Substitutions in a minibinder against a DUF1579 domain-containing protein

The target was a DUF1579 domain-containing protein from Streptosporangiales, possibly a single domain of it. Its site consisted of strands bearing aromatic, aliphatic and charged side chains, bordered by loops.

Target sequence: MGGGVSSEVARLAFFAGAWEGHGKFLDTGIAQPVLRVEGAFRHRGHWLEQRFSWIEQGEGLDVLEATRLWGYDAAERRFVSEWFDSRGRRATVTSPGWTGDRLVAEAVILDGGHRVQARETFVRVGDDEWRHLAEADTGQGWTLIEEQTLRRVG

Starting 63-residue minibinder: MFFLFIYLYVIVYKVMEKYKKKKGLSDKDEKEIYKELAELAVELFEKGASLDEIKDELEKKLR

The predicted pose of the binder on its target:
Amino acid sequence: MGGGVSSEVARLAFFAGAWEGHGKFLDTGIAQPVLRVEGAFRHRGHWLEQRFSWIEQGEGLDVLEATRLWGYDAAERRFVSEWFDSRGRRATVTSPGWTGDRLVAEAVILDGGHRVQARETFVRVGDDEWRHLAEADTGQGWTLIEEQTLRRVG
Amino acid sequence: MFFLFIYLYVIVYKVMEKYKKKKGLSDKDEKEIYKELAELAVELFEKGASLDEIKDELEKKLR
């Protein structure tokens, strides 16, 4: 079998390309900065890279960026992902993959000795639109924290 | 914001839960306070404050 996009990682091809996102925090309604996501296959298709940047306007604001890679763990039969961001934090993510148009992923976010359990849901709404929902385990159950809608722009 | 803000919100929740144990609050008052804490936390985070600094500022606001 020659090289090429892994058959399992290729199932994430939907995320390839350029996206613009708009989101909010759900409990408060606070709008989030505009999000740009660029997805591309790397390393002969064994990984899907997503690069995140939040477009912030205003004086004195910090730069918010992140990179994540998705791969597939054949031994455990699940997708895996690692997240790294501009605040020096990382997250370890796993998912069984798509069930219909939904991809649910579980994450552990690591920040200076602190750990937070999180859960993401990606929903394909159409060929050029997806929604992202994020929940966290606050110690008193899962709380839905935020949502974004992302539309393809390239 | 994917994972950038999730731990921040966990801090807001924990600070609010600690405050609620000290006081009897109506559901309306709790929502207003949550919003005020969240707005302050996001503002400070976007300006580069550490999570520890933000936690301290939220606790000061509730004194």

All structures and outcomes were computed, and none was confirmed by experiment. Each trial was built on and compared with the best design at that point, called the parent. Substituted residues belong to the binder, and the partners they touched belong to the target.

1. Met1Val/Leu51Gly changed the N-terminal methionine, which lay against target Phe25, Gln32, Pro33 and Trp54, and a helix 3 leucine that grazed Asp111. When the pair was introduced, the predicted complex was weaker. Val1 moved to Phe52, Phe122 and His132, while Gly51 made no lasting contact. Binder Phe3 and Tyr7 lost hydrogen bonds, which may have contributed.

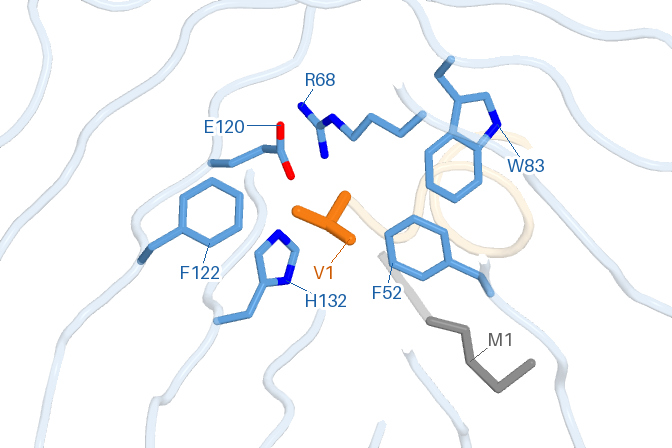
Met1Val near target Phe52, Phe122 and His132 (blue), with the old side chain (gray) overlaid on the pose of the new one (orange). Only one of the repeated predictions is pictured each time, with dashes for its possible hydrogen bonds; a bond that most other predictions lack is treated as absent in the text.

2. Ile6Trp/Phe45Lys replaced a helix 1 contact with target Ile109 and a helix 2 contact with Arg87. Modelled binding was weaker than the parent's. Trp6 spread across Ala118, Ala134, Ile145 and their neighbours, but the pose shifted and Lys45 left Arg87. Like charges may have disfavored lysine there.

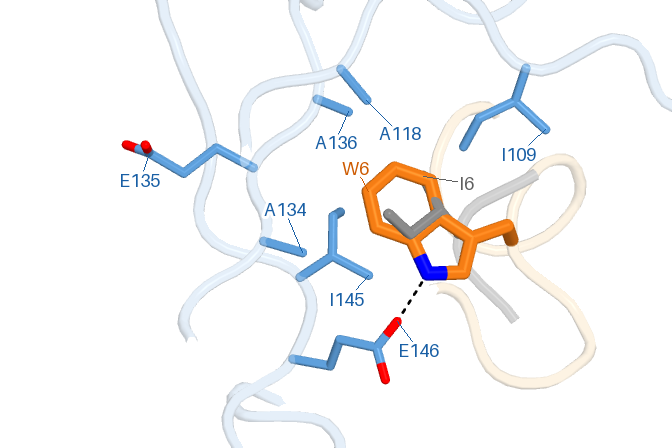
Ile6Trp with target Ile109, Ala134, Ile145 and Glu146.

3. Met1Gly/Tyr13Val/Glu46Val altered the terminus near target Pro33, a helix 1 tyrosine hydrogen-bonded to Asp27, and a helix 2 glutamate close to Glu56. In this variant, the computed interaction was weakened. Gly1 and Val13 kept only marginal contact, and Val46 met Leu61. Lost packing and hydrogen bonds probably outweighed any relief of charge repulsion.

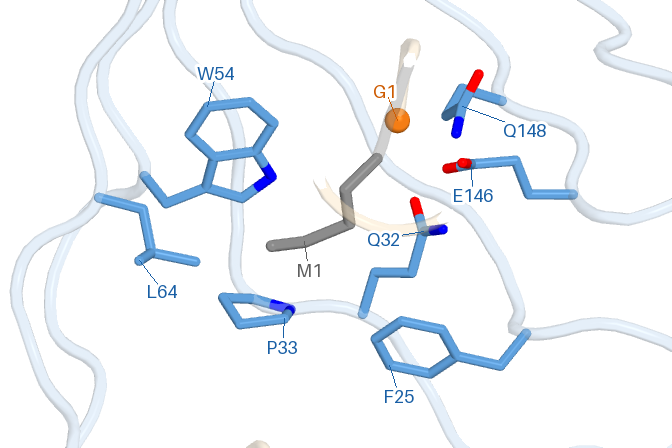
Met1Gly with target Gln32, Pro33, Trp54 and Glu146.

4. Phe2Ile/Ala49Leu changed two loop residues, one nestled among target Phe52, Trp83, Phe122 and Trp130, the other bonded through its backbone to Arg87. Introducing them greatly decreased predicted affinity. No reliable pose emerged, so contacts could not explain the loss.

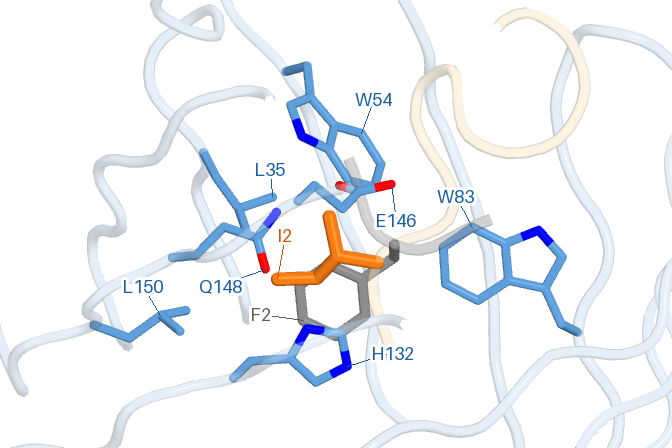
Phe2Ile with target Leu35, Trp54, Trp83 and His132.

5. Phe2Gly/Gly24Pro removed the same ring from its aromatic pocket and changed a loop residue with no steady partner. The pair appeared roughly inconsequential for predicted binding, and the parent was retained. Gly2 made little contact, but binder Met1 moved onto target Leu35, Phe52 and Phe122, plausibly standing in for the ring.

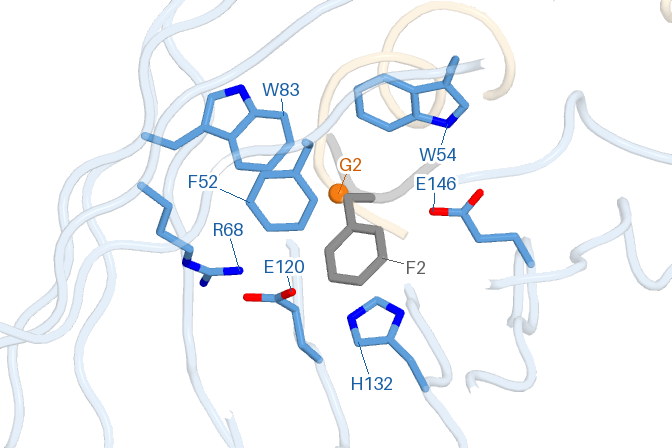
Phe2Gly with target Phe52, Trp83, His132 and Glu146.

6. Phe2Ala/Tyr9Asn shortened the pocket residue and a helix 1 tyrosine that touched target Phe25 and Ile145 and hydrogen-bonded to Thr28. With both introduced, the modelled complex was weaker. Ala2 made little contact, and Asn9 exchanged the Thr28 bond for one to the Ile145 backbone. Since Met1 again entered the pocket, as in trial 5, losing Tyr9 was the likelier cost, although it was not tested alone.

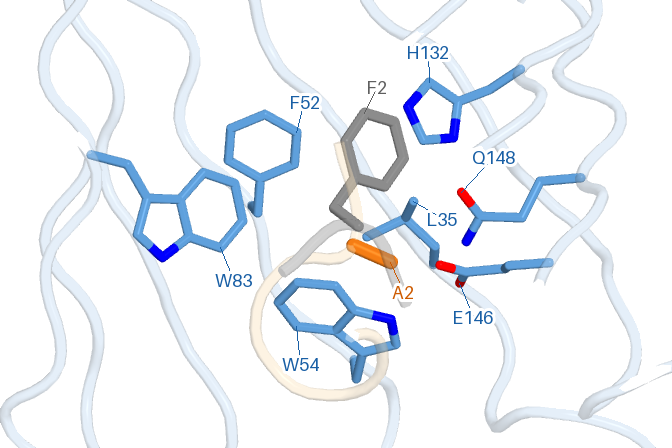
Phe2Ala with target Phe52, Trp54, His132 and Gln148.

7. Phe3Leu/Tyr7Trp changed two helix 1 rings, the first resting on target Trp83, Val93 and Ile109, among others, the second on His114 and Val116. Predicted binding was on par with that of the parent, which was kept. In a shifted pose, Leu3 retained only Trp83, while Trp7 reached Arg89, Ile109 and Asp111. The gains and losses may have cancelled.

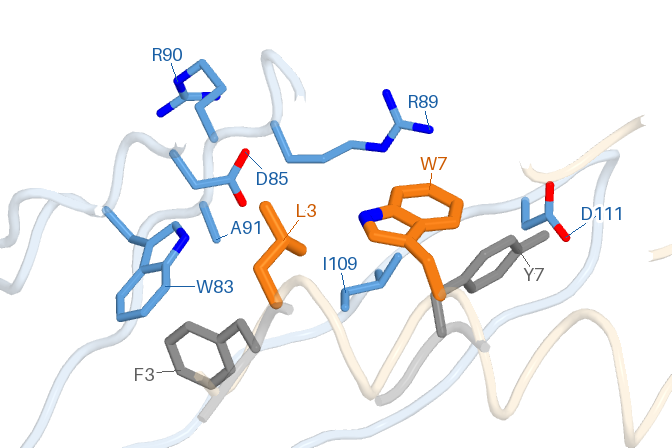
Phe3Leu/Tyr7Trp with target Trp83, Arg89, Ile109 and Asp111.

8. Ile6Thr/Glu39Asp/Leu51Met affected a residue in each helix, touching target Ile109, Ile30 and, faintly, Asp111, respectively. The predicted interaction was weakened, and the binder could not be placed with confidence. A polar threonine may suit the nonpolar surface near Ile109 poorly, but no contacts were available to support this.

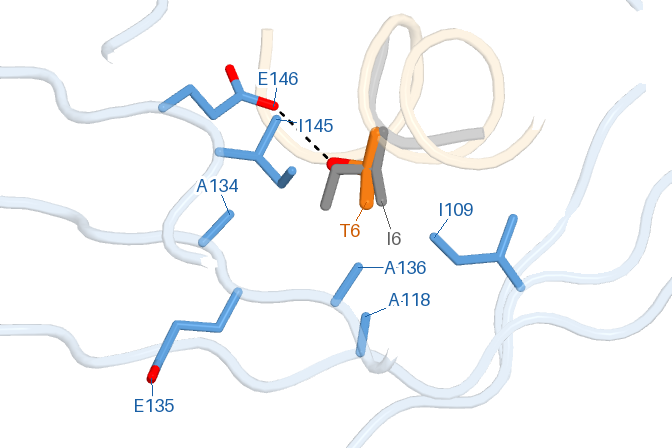
Ile6Thr with target Ile109, Ala118, Ala134 and Ile145.

9. Met1Gly/Leu4Trp removed the terminal side chain beside target Pro33 and enlarged a helix 1 leucine lying on Trp54 and Asp85. Introducing the pair decreased computed affinity. Gly1 formed backbone hydrogen bonds to Gln32 and Glu146, and Trp4 added Leu64, Trp83 and Arg87, among others. These broader contacts did not explain the decline.

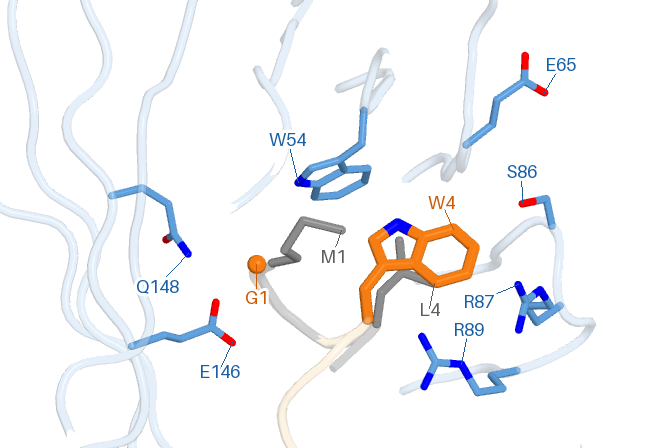
Met1Gly/Leu4Trp with target Trp54, Ser86, Arg87 and Glu146.

10. Ala38Gly/Glu39Tyr changed helix 2 where the alanine brushed target Thr28 and Ile30 and the glutamate leaned on Ile30. The pair appeared detrimental to modelled binding. Tyr39 found no new partner, and binder Tyr7 and Tyr9 lost hydrogen bonds. The flexibility of glycine may also have destabilized the helix.

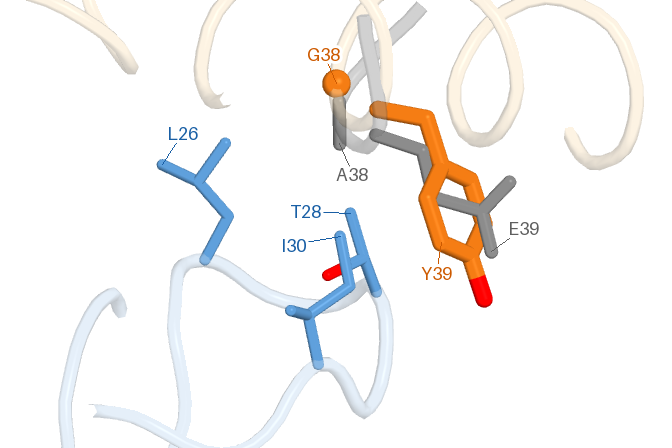
Ala38Gly/Glu39Tyr with target Leu26, Thr28 and Ile30.

11. Val10Leu/Ala38Gln/Glu46Met changed a helix 1 valine on target Val116, the alanine near Thr28 and the glutamate beside Glu56. When these were introduced, the predicted complex was tighter, and the variant became the parent. The pose shifted: Leu10 added Asp111, Gln38 hydrogen-bonded to Asp27, and Met46 settled against Pro33 and Leu64 while keeping the backbone bond to Asp62. Exchanging charge repulsion for nonpolar packing plausibly helped, though no substitution was isolated.

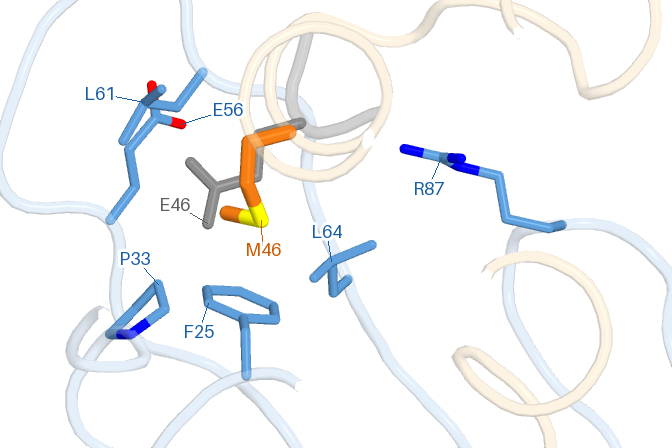
Glu46Met with target Pro33, Glu56 and Leu64.

12. Leu4Val/Leu10Glu replaced leucines that contacted target Trp54, Trp83, Asp85 and Arg87 in one case and Asp111 and Val116 in the other. Computed binding was far weaker than the new parent's, with no dependable pose. Valine may have underfilled its site, and glutamate may have been repelled by Asp111.

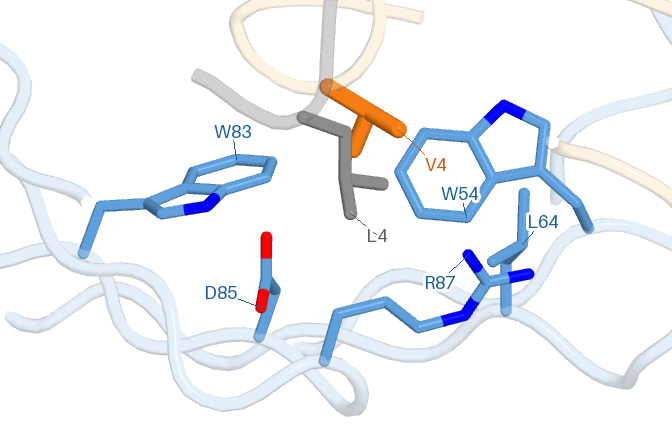
Leu4Val with target Trp54, Trp83, Asp85 and Arg87.

13. Met1Gly/Leu4Tyr changed the same Leu4 together with the methionine, by then among target Phe52, Trp54, Trp83 and His132. In this variant, the modelled interaction was strengthened, and both substitutions were carried forward. Tyr4 kept the leucine's partners and hydrogen-bonded to Ser86 and the Glu65 backbone, while Gly1 bonded to Gln32 and Glu146. The contrast with trial 9 suggested that a hydroxyl-bearing ring suited this partly polar site better than tryptophan, although the parents differed.

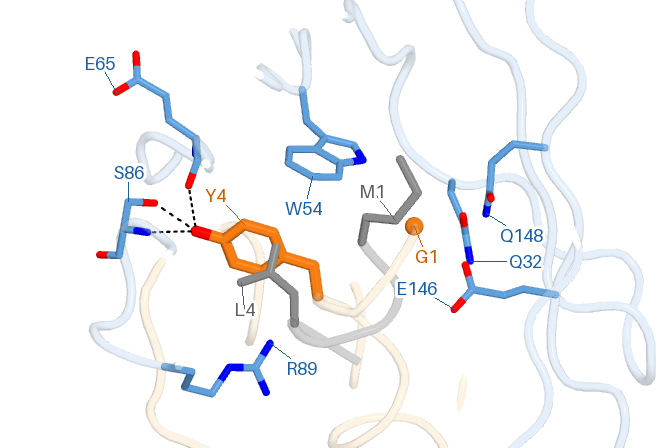
Met1Gly/Leu4Tyr with target Gln32, Trp54, Glu65, Ser86 and Glu146.

14. Phe5Asn/Phe45Tyr altered a helix 1 ring on target Phe25, Gln32 and Pro33 and a helix 2 ring on Leu64 and Arg87. Introducing them sharply decreased expected affinity and left the pose uncertain. Added polarity at these packing positions was a possible cause, but neither could be singled out.

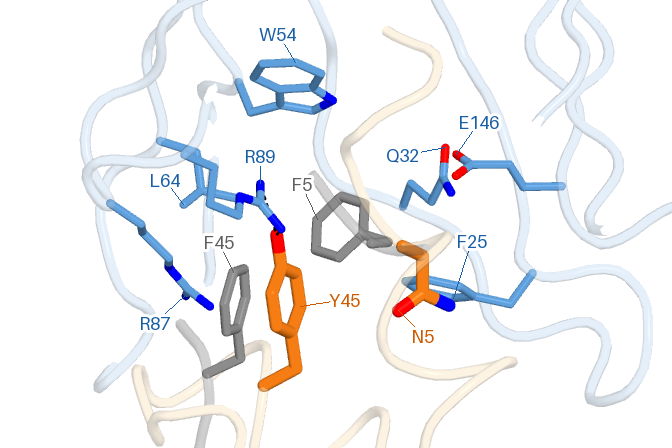
Phe5Asn/Phe45Tyr with target Phe25, Gln32, Leu64 and Arg87.

15. Phe5Leu/Ala49Glu changed that ring beside target Phe25 and the loop alanine that now only skimmed Arg87. The pair appeared highly detrimental to predicted binding, and no trustworthy pose resulted. Together with trial 14, this hinted that position 5 needed an aromatic ring, although the accompanying substitutions could have caused either loss.

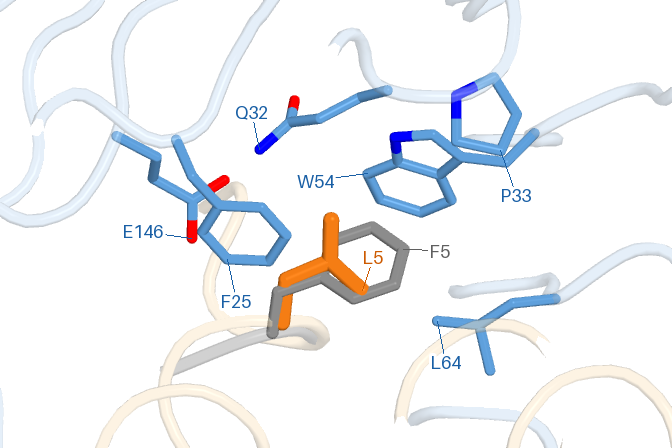
Phe5Leu with target Phe25, Gln32 and Pro33.

16. Phe3Trp/Tyr34Lys enlarged the ring lying across target Trp83, Val93, Ile109 and nearby strand residues, and replaced a helix 2 tyrosine hydrogen-bonded to Asp27. With both introduced, the computed complex was tighter, and this design became the parent. Trp3 kept Val93, Ile109 and Glu120 and reached Ala118 and Arg119, while Lys34 formed a salt bridge with Asp27. The indole's fit, the charge pairing or both could have been responsible.

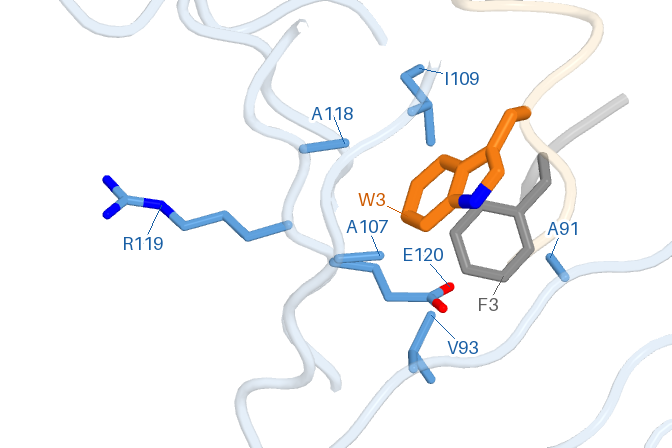
Phe3Trp with target Val93, Ile109, Ala118, Arg119 and Glu120.

17. Lys31Phe/Phe45Leu changed a helix 2 lysine without a stable partner and the ring against target Leu64 and Arg87. Predicted binding was weaker than the parent's. Phe31 met Thr28, and Leu45 kept the backbone bond to Arg87 but no longer packed against it. A flat ring may lie against arginine better than a branched chain does.

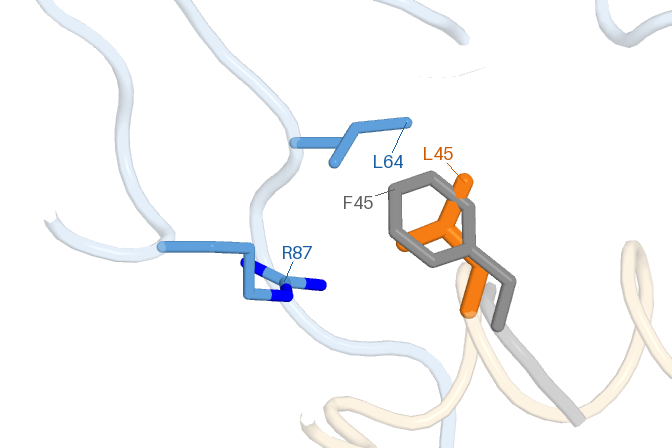
Phe45Leu with target Leu64 and Arg87.

18. Lys31Phe/Ala49Tyr combined the same lysine substitution with enlargement of the alanine at the edge of target Arg87. In this variant, the modelled interaction was weakened. Phe31 scarcely reached Asp27 and Thr28, and Tyr49 offered only a backbone bond to Arg87. Neither ring seemed to offset the packing lost by binder Trp3, Tyr4 and Ile6.

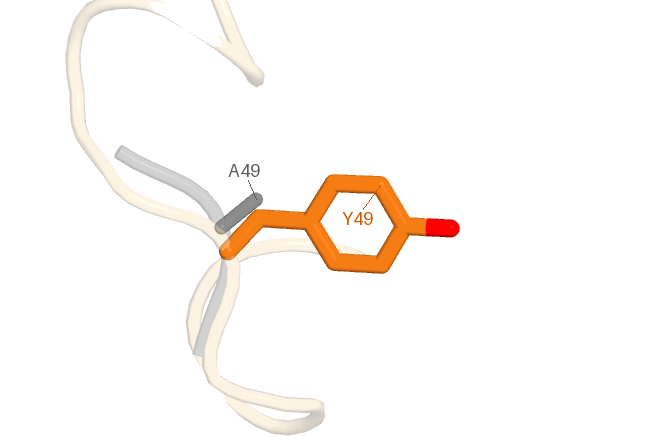
Ala49Tyr, with no target residue near enough to be drawn.

19. Tyr7Trp/Leu8Met changed a helix 1 tyrosine that touched target Ile109 and bonded to the Leu110 backbone, and a leucine in slight contact with Phe25. Introducing them decreased predicted affinity. Trp7 extended to Trp83, Arg89 and Ala91, and Met8 rested on Phe25. Losing the Leu110 bond, along with that between binder Gly1 and target Glu120, may have outweighed the added packing.

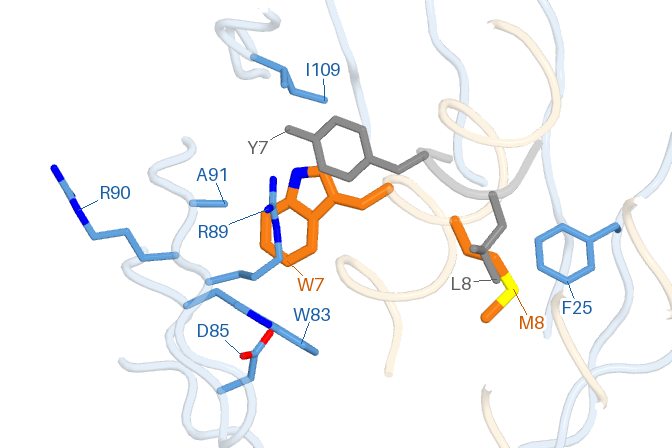
Tyr7Trp/Leu8Met with target Phe25, Trp83, Arg89 and Ile109.

The best design came from trial 16 and carried Met1Gly/Phe3Trp/Leu4Tyr/Val10Leu/Tyr34Lys/Ala38Gln/Glu46Met. Its predicted binding was far better than that of the starting design, and its interface was modelled with confidence.

Final sequence: GFWYFIYLYLIVYKVMEKYKKKKGLSDKDEKEIKKELQELAVELFMKGASLDEIKDELEKKLR

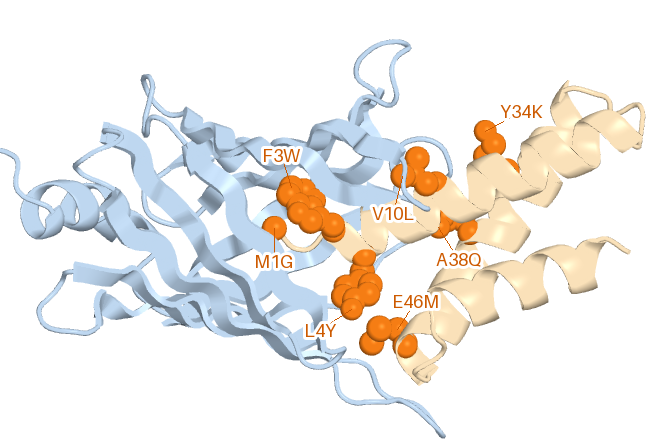
The final complex, with the target pale blue, the binder pale orange and side chains that differ from the start as orange spheres.

For this target, the predictions favor an aromatic-rich first helix laid against the strands. The preferred design has tryptophan at binder position 3 over target Val93, Ile109 and Ala118, and tyrosine at 4 beside Asp85, Arg87 and Arg89, although its hydrogen bonds from trial 13 did not persist. Binder Phe5 and Tyr9 meet target Phe25, and binder Tyr7 bonds to the target Leu110 backbone. Aliphatic residues at 6 and 10 complete this face. The terminus seems more adaptable: position 1 can do without a side chain, and Phe2 was dispensable in one variant where Met1 took its place.

On helix 2, the predictions favor a positive charge at 34 facing target Asp27, glutamine at 38 against Phe25 and Ile30, phenylalanine at 45 against Leu64 and Arg87, and a long nonpolar side chain at 46 on Pro33 and Leu64. They argue against shrinking positions 4, 5 or 9, replacing Ile6 or Phe45, enlarging Ala49, and placing acidic residues near target Glu56 or Asp111. Extra bulk often added contacts without improving predicted binding. Because substitutions were always made in groups, each single-position preference remains an inference.